Interviewer: What is the target?

Designer: It is a Desulfuromonadales protein containing a dinitrogenase iron-molybdenum cofactor biosynthesis domain. The sequence may cover only that domain.

Interviewer: The target sequence is: MLSAGRRTMEKIRLCIGSDDERTIADSHMGDTQRFHLYDIFADGKYLFVGTRENSVKEMDHAQGDKMQRIIELLKEVDVFVARRKSPNFMKIAEKTRYQPVVVTQEEIGEIVAALGNRFAELDAFVTRRDNGERSSDIPTF

The starting design, a 67-residue minibinder, is: SELERMSREVDAMMFAVDRMIERNWRRGRARSPETKALERLLERLWKIYKLIEKLVRRERRRRRRRR

Where does it sit?

Designer: Its two helices lie against a helical stretch of the target, from Pro87 to Lys95, and nearby loops carrying His28, Arg84, Lys85 and Ser136. All structures and binding effects here are computed estimates, and only experiments could confirm them.

Interviewer: The first candidate is Trp25Leu, in the binder's first helix. What does the tryptophan touch?

Designer: It rests against the target's Asp26, Arg83 and Arg84. With the swap, predicted affinity decreases. Leucine only grazes Arg84, probably because it is too small to cover these loops as the broad ring does.

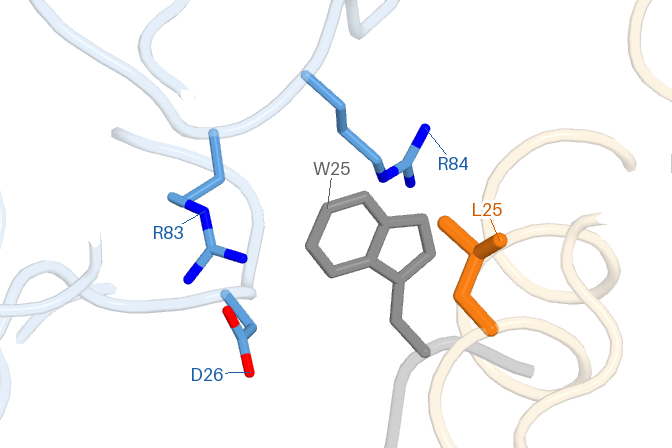
Trp25Leu beside target Asp26, Arg83 and Arg84, with the old side chain gray, the new one orange and target residues blue. In every panel, a dashed line is a polar contact in that particular model; the text follows the consensus of the predictions, so the two can differ.

Interviewer: What about Asp18His, on the same helix?

Designer: Asp18 hydrogen-bonds to the target's His28, lies against Pro87 and forms a salt bridge with Arg84. The modelled interaction gets weaker. Histidine touches target Ser86 and Pro87 but makes neither polar link, suggesting that the carboxylate matters.

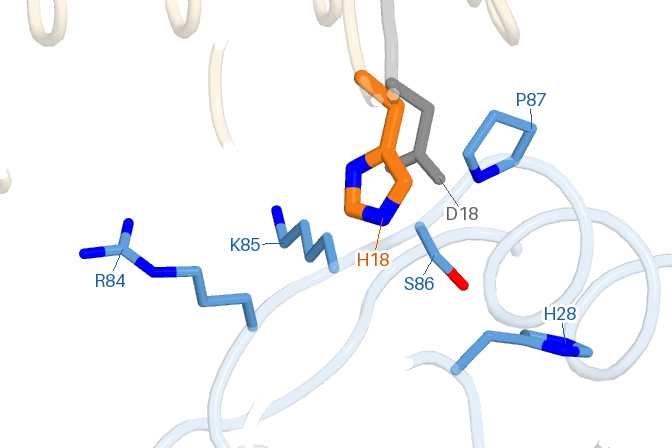
Asp18His with target His28, Arg84, Lys85, Ser86 and Pro87.

Interviewer: And Ile21Ala?

Designer: Ile21 leans on the target's Arg84. Predicted affinity is essentially unchanged. Alanine hardly reaches the arginine, so that packing seems dispensable.

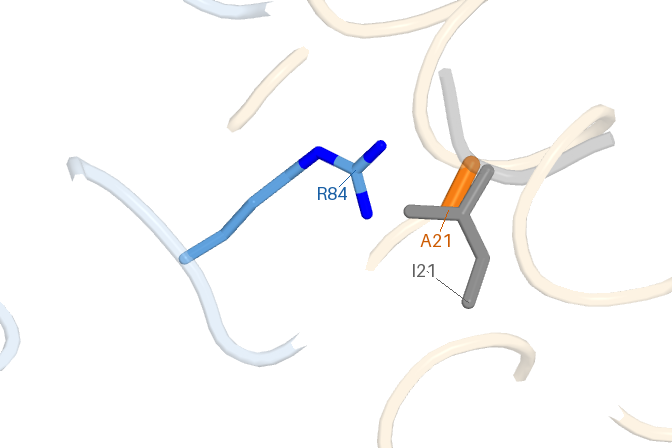
Ile21Ala beside target Arg84.

Interviewer: How does Arg19Lys/Glu22Arg/Glu43Asp fare?

Designer: Arg19 has no stable contact, Glu22 sits near the target's similarly charged Asp31, and Glu43, on the second helix, pairs with target Lys85. The predicted effect is negative. Lys19 stays uninvolved, Arg22 touches target Ser27 but approaches the positive Arg84, and the shorter Asp43 loses its salt bridge. Either the repulsion or the lost pair could be responsible.

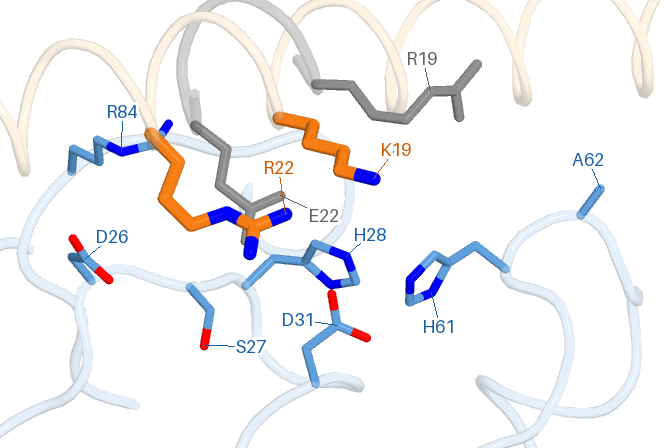
Glu22Arg and Arg19Lys, with target residues including Ser27, His28, Asp31 and Arg84.

Interviewer: What happens with Asp18Leu?

Designer: This replaces the aspartate linked to target His28 and Arg84. The candidate is predicted to bind far more weakly. It has no reliable pose, so its contacts cannot be read, but leucine, like histidine, lacks the negative charge this spot appears to favor.

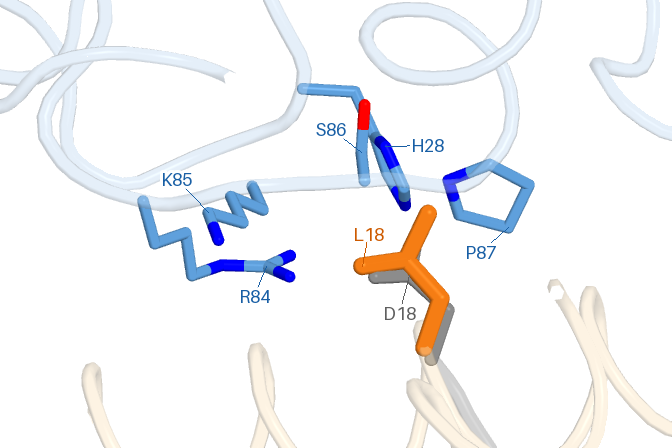
Asp18Leu laid onto the earlier design's pose, with target His28, Arg84 and Pro87 among the residues drawn.

Interviewer: And Glu22Asp?

Designer: It shortens the acidic side chain near target Asp31. Predicted affinity increases greatly, and this becomes the working design. Asp22 packs against the target's His28 and forms a salt bridge with Arg84. Losing one methylene apparently moves the charge from a repelling neighbor to an attracting one.

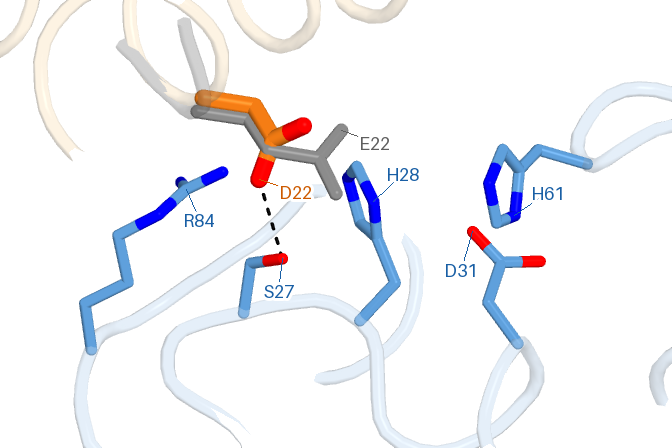
Glu22Asp with target Ser27, His28, Asp31, His61 and Arg84.

Interviewer: From there, what does Trp25Phe/Glu43Lys/Lys50Asn do?

Designer: Trp25 covers the target loops around Arg83, Glu43 pairs with target Lys85, and Lys50 hydrogen-bonds to target Ser136. The combination is predicted to impair binding severely. No dependable pose emerges. A smaller ring, a reversed charge and a shorter hydrogen-bond donor could each contribute.

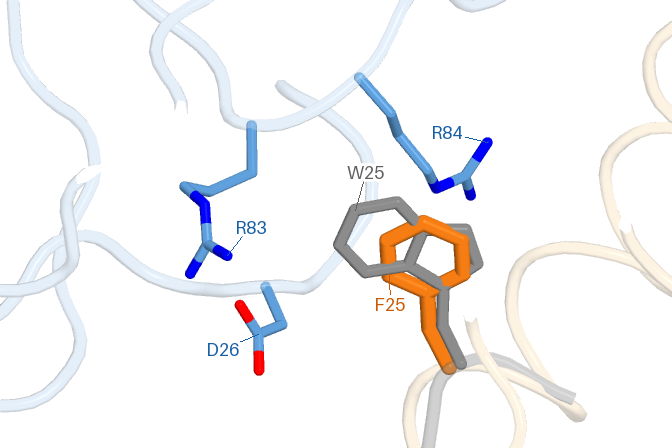
Trp25Phe beside target Asp26, Arg83 and Arg84.

Interviewer: What about Lys54Arg, on the second helix?

Designer: Lys54 has no lasting contact with the target. The predicted effect is neutral. Arginine finds no partner either and keeps the same charge.

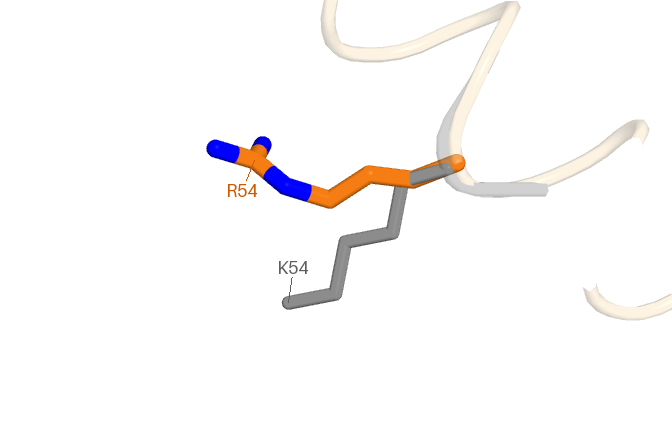
Lys54Arg, with no target residue close enough to draw.

Interviewer: And Asp11Asn, early in the first helix?

Designer: Asp11 forms a salt bridge with the target's Lys91. The modelled interaction stays about as strong. Asparagine hydrogen-bonds to the same lysine, so a neutral polar partner seems sufficient. The working design keeps Asp11.

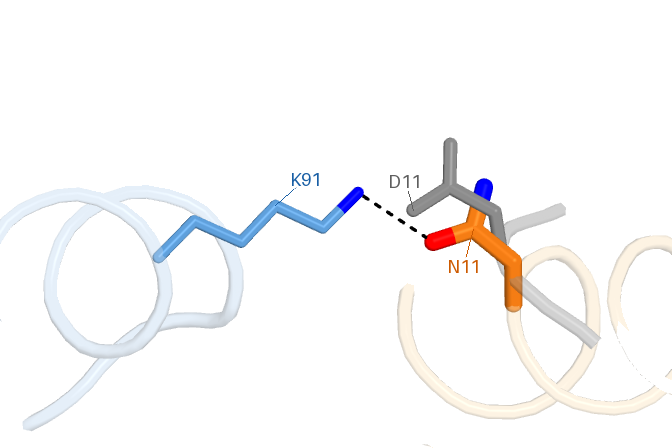
Asp11Asn beside target Lys91.

Interviewer: How does Lys50Phe fare?

Designer: It removes the lysine that hydrogen-bonds to target Ser136. The modelled interaction gets much weaker. The ring packs only against the target's Glu94, which is probably poor compensation for the lost bond.

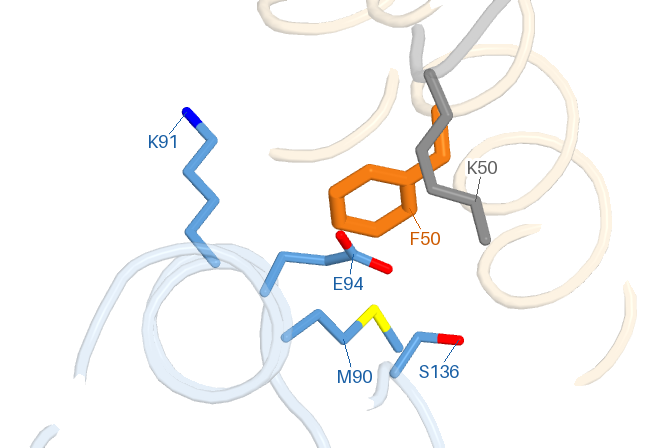
Lys50Phe with target Met90, Lys91, Glu94 and Ser136.

Interviewer: And Asp22Ser/Lys50Phe/Arg66Ile?

Designer: Asp22 engages target His28 and Arg84, Lys50 bonds to target Ser136, and Arg66 has no steady partner. Predicted affinity decreases sharply. Ser22 merely brushes target Asp26 and Arg84, Phe50 again meets Glu94, and Ile66 stays uninvolved. Since Lys50Phe alone has a large predicted cost, the serine's share is unclear.

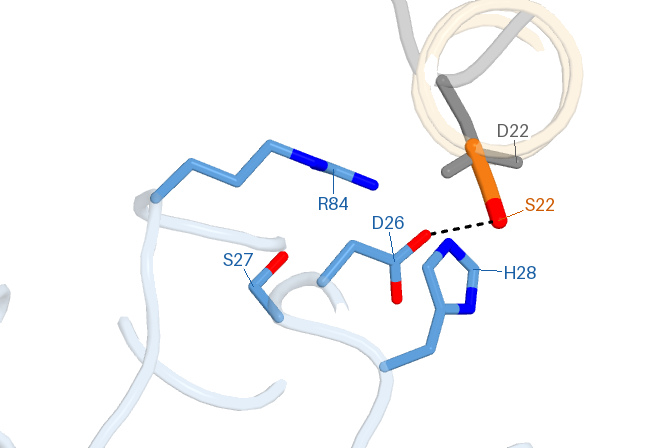
Asp22Ser with target Asp26, Ser27, His28 and Arg84.

Interviewer: What does Glu43Tyr do?

Designer: It replaces the glutamate paired with target Lys85, and is predicted to impair binding. Tyrosine makes no stable contact, and binder Asp22 slips off target His28. Together with the aspartate variant, this suggests that pairing with Lys85 takes both charge and reach.

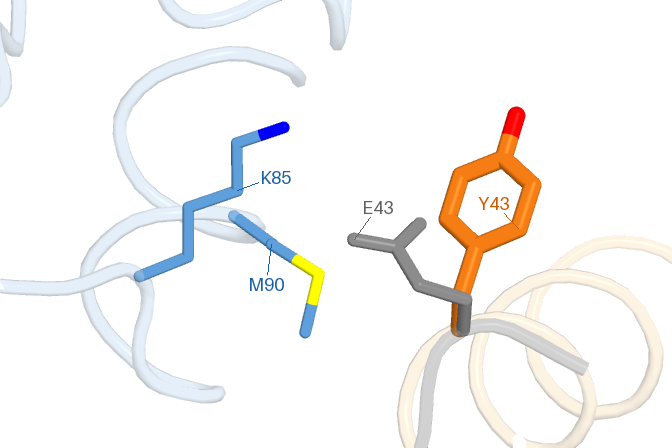
Glu43Tyr with target Lys85 and Met90.

Interviewer: What about Arg27Ala/Trp46Ala/Lys50Phe?

Designer: Arg27 has no steady contact, Trp46 lies across the target's Met90, Lys91, Glu94 and Ser136, and Lys50 bonds to Ser136. This candidate is predicted to bind more tightly and becomes the working design. Ala27 remains uninvolved and Ala46 touches only Met90, while Phe50 takes over the whole patch the tryptophan covered. Binder Asp18 loses its salt bridge to target Arg84, though Asp22 keeps its own.

Interviewer: Why would phenylalanine behave differently here?

Designer: Positions 46 and 50 are one helical turn apart, so removing the tryptophan plausibly makes room for the new ring. That is an inference, because neither alanine swap appears alone.

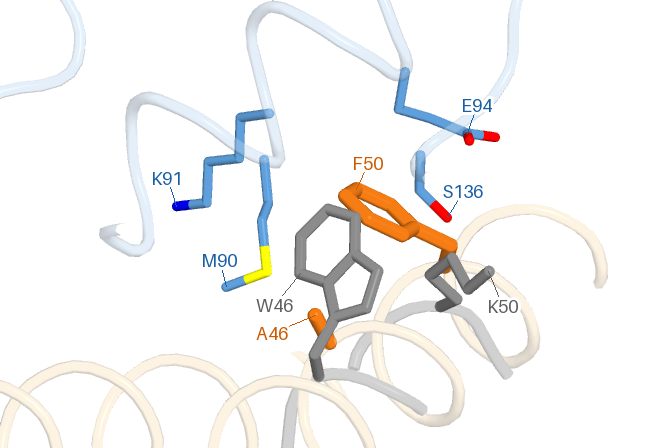
Lys50Phe and Trp46Ala with target Met90, Lys91, Glu94 and Ser136.

Interviewer: On that background, how does Asp11Glu/Arg26Glu/Leu42Met fare?

Designer: Asp11 pairs with target Lys91, Arg26 skims target Ser27, and Leu42 sits against target Ser86, Pro87 and Met90. The predicted effect is negative. Glu11 keeps the salt bridge, Glu26 has no steady contact, and Met42 retains leucine's neighbors while adding Lys85. Binder Asp22 packs less against target Arg84, but the contacts single out no cause.

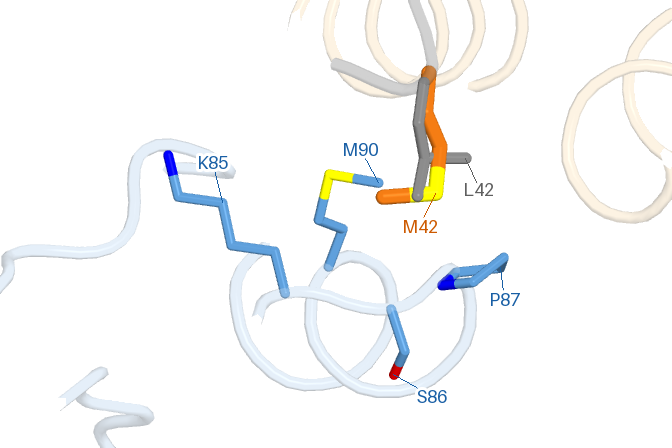
Leu42Met with target Lys85, Ser86, Pro87 and Met90.

Interviewer: And Phe50Met?

Designer: Phe50 spans the target's Met90, Lys91, Glu94 and Ser136. The candidate is predicted to bind much more weakly. Methionine keeps Lys91 and Glu94 but misses Met90 and Ser136, and contacts gained elsewhere evidently do not compensate. With position 46 small, a flexible chain seems a poor substitute for a flat ring.

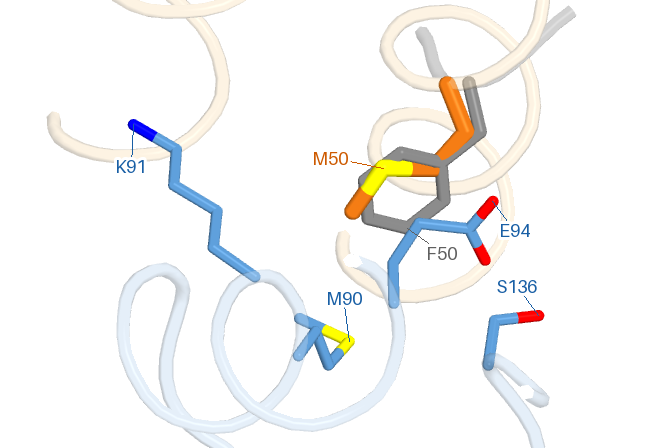
Phe50Met with target Met90, Lys91, Glu94 and Ser136.

Interviewer: What happens with Asp11Asn/Ala30Lys/Pro33Ala?

Designer: Asp11 pairs with target Lys91, while Ala30, in the connecting loop, and Pro33, early in the second helix, have no steady contacts. Predicted affinity barely moves. Asn11 again hydrogen-bonds to Lys91, and Ala33 stays uninvolved. Lys30 pairs with the target's Glu106 but nears its Arg83, so attraction and repulsion may cancel.

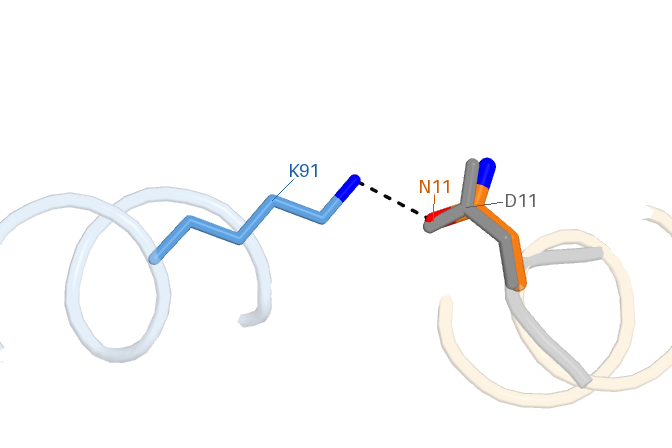
Asp11Asn with target Lys91.

Interviewer: And Arg64Gly?

Designer: Arg64, near the binder's end, has no lasting target contact. The predicted effect is negligible, and glycine makes no contact either. Binder Phe15 loses touch with target His61 and Ala62, as it also does in the previous candidate, so those contacts look optional.

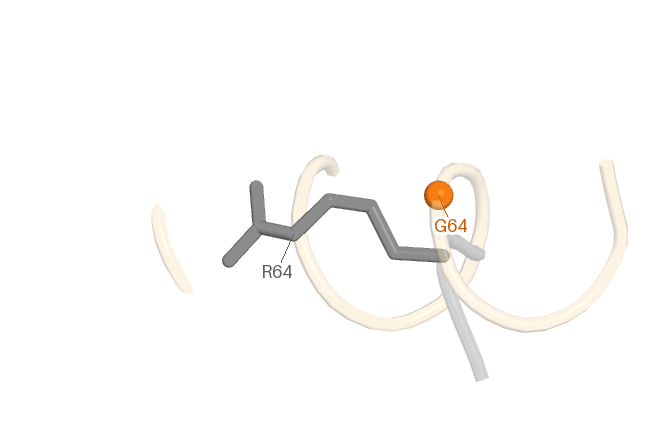
Arg64Gly, with no target residue near enough to draw.

Interviewer: Which design comes out best overall?

Designer: The one carrying Glu22Asp/Arg27Ala/Trp46Ala/Lys50Phe. It is predicted to bind far more tightly than the start, with a confidently modelled interface.

Its sequence is: SELERMSREVDAMMFAVDRMIDRNWRAGRARSPETKALERLLERLAKIYFLIEKLVRRERRRRRRRR

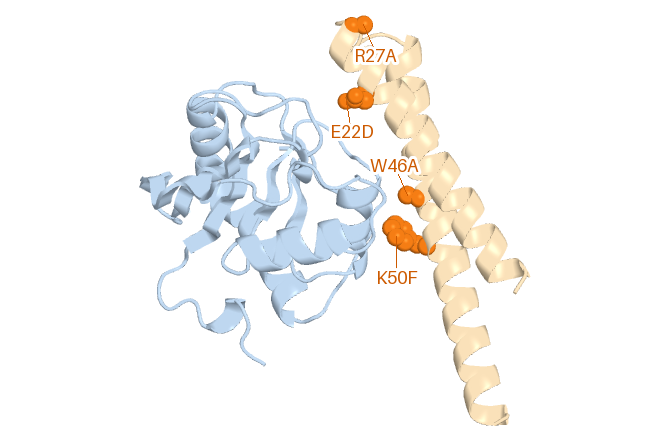
The final complex, with the target pale blue, the binder pale orange and side chains that differ from the start as orange spheres.

Interviewer: So what does this target want from a binder?

Designer: The predictions favor acidic side chains of the right length facing its positive loop: Asp22 for target Arg84, Glu43 for target Lys85, and Asp18 beside target His28. Binder Trp25 supplies broad cover over the neighboring loops. The target patch around Met90, Lys91 and Glu94 suits a single aromatic ring, best supplied here by Phe50 with alanine at 46.

Binder Met14, Phe15 and Leu42 surround target Pro87, Tyr49 rests on target Lys91, and Lys47 reaches target Ser136 and Asp137, although no candidate isolates their contributions. Position 11 accepts aspartate or asparagine, and positions 21, 54 and 64 tolerate the swaps tried. The predictions argue against removing the acid at 18 or 43, lengthening it at 22, shrinking Trp25 to leucine, placing Phe50 beside Trp46, or trading that phenylalanine for methionine.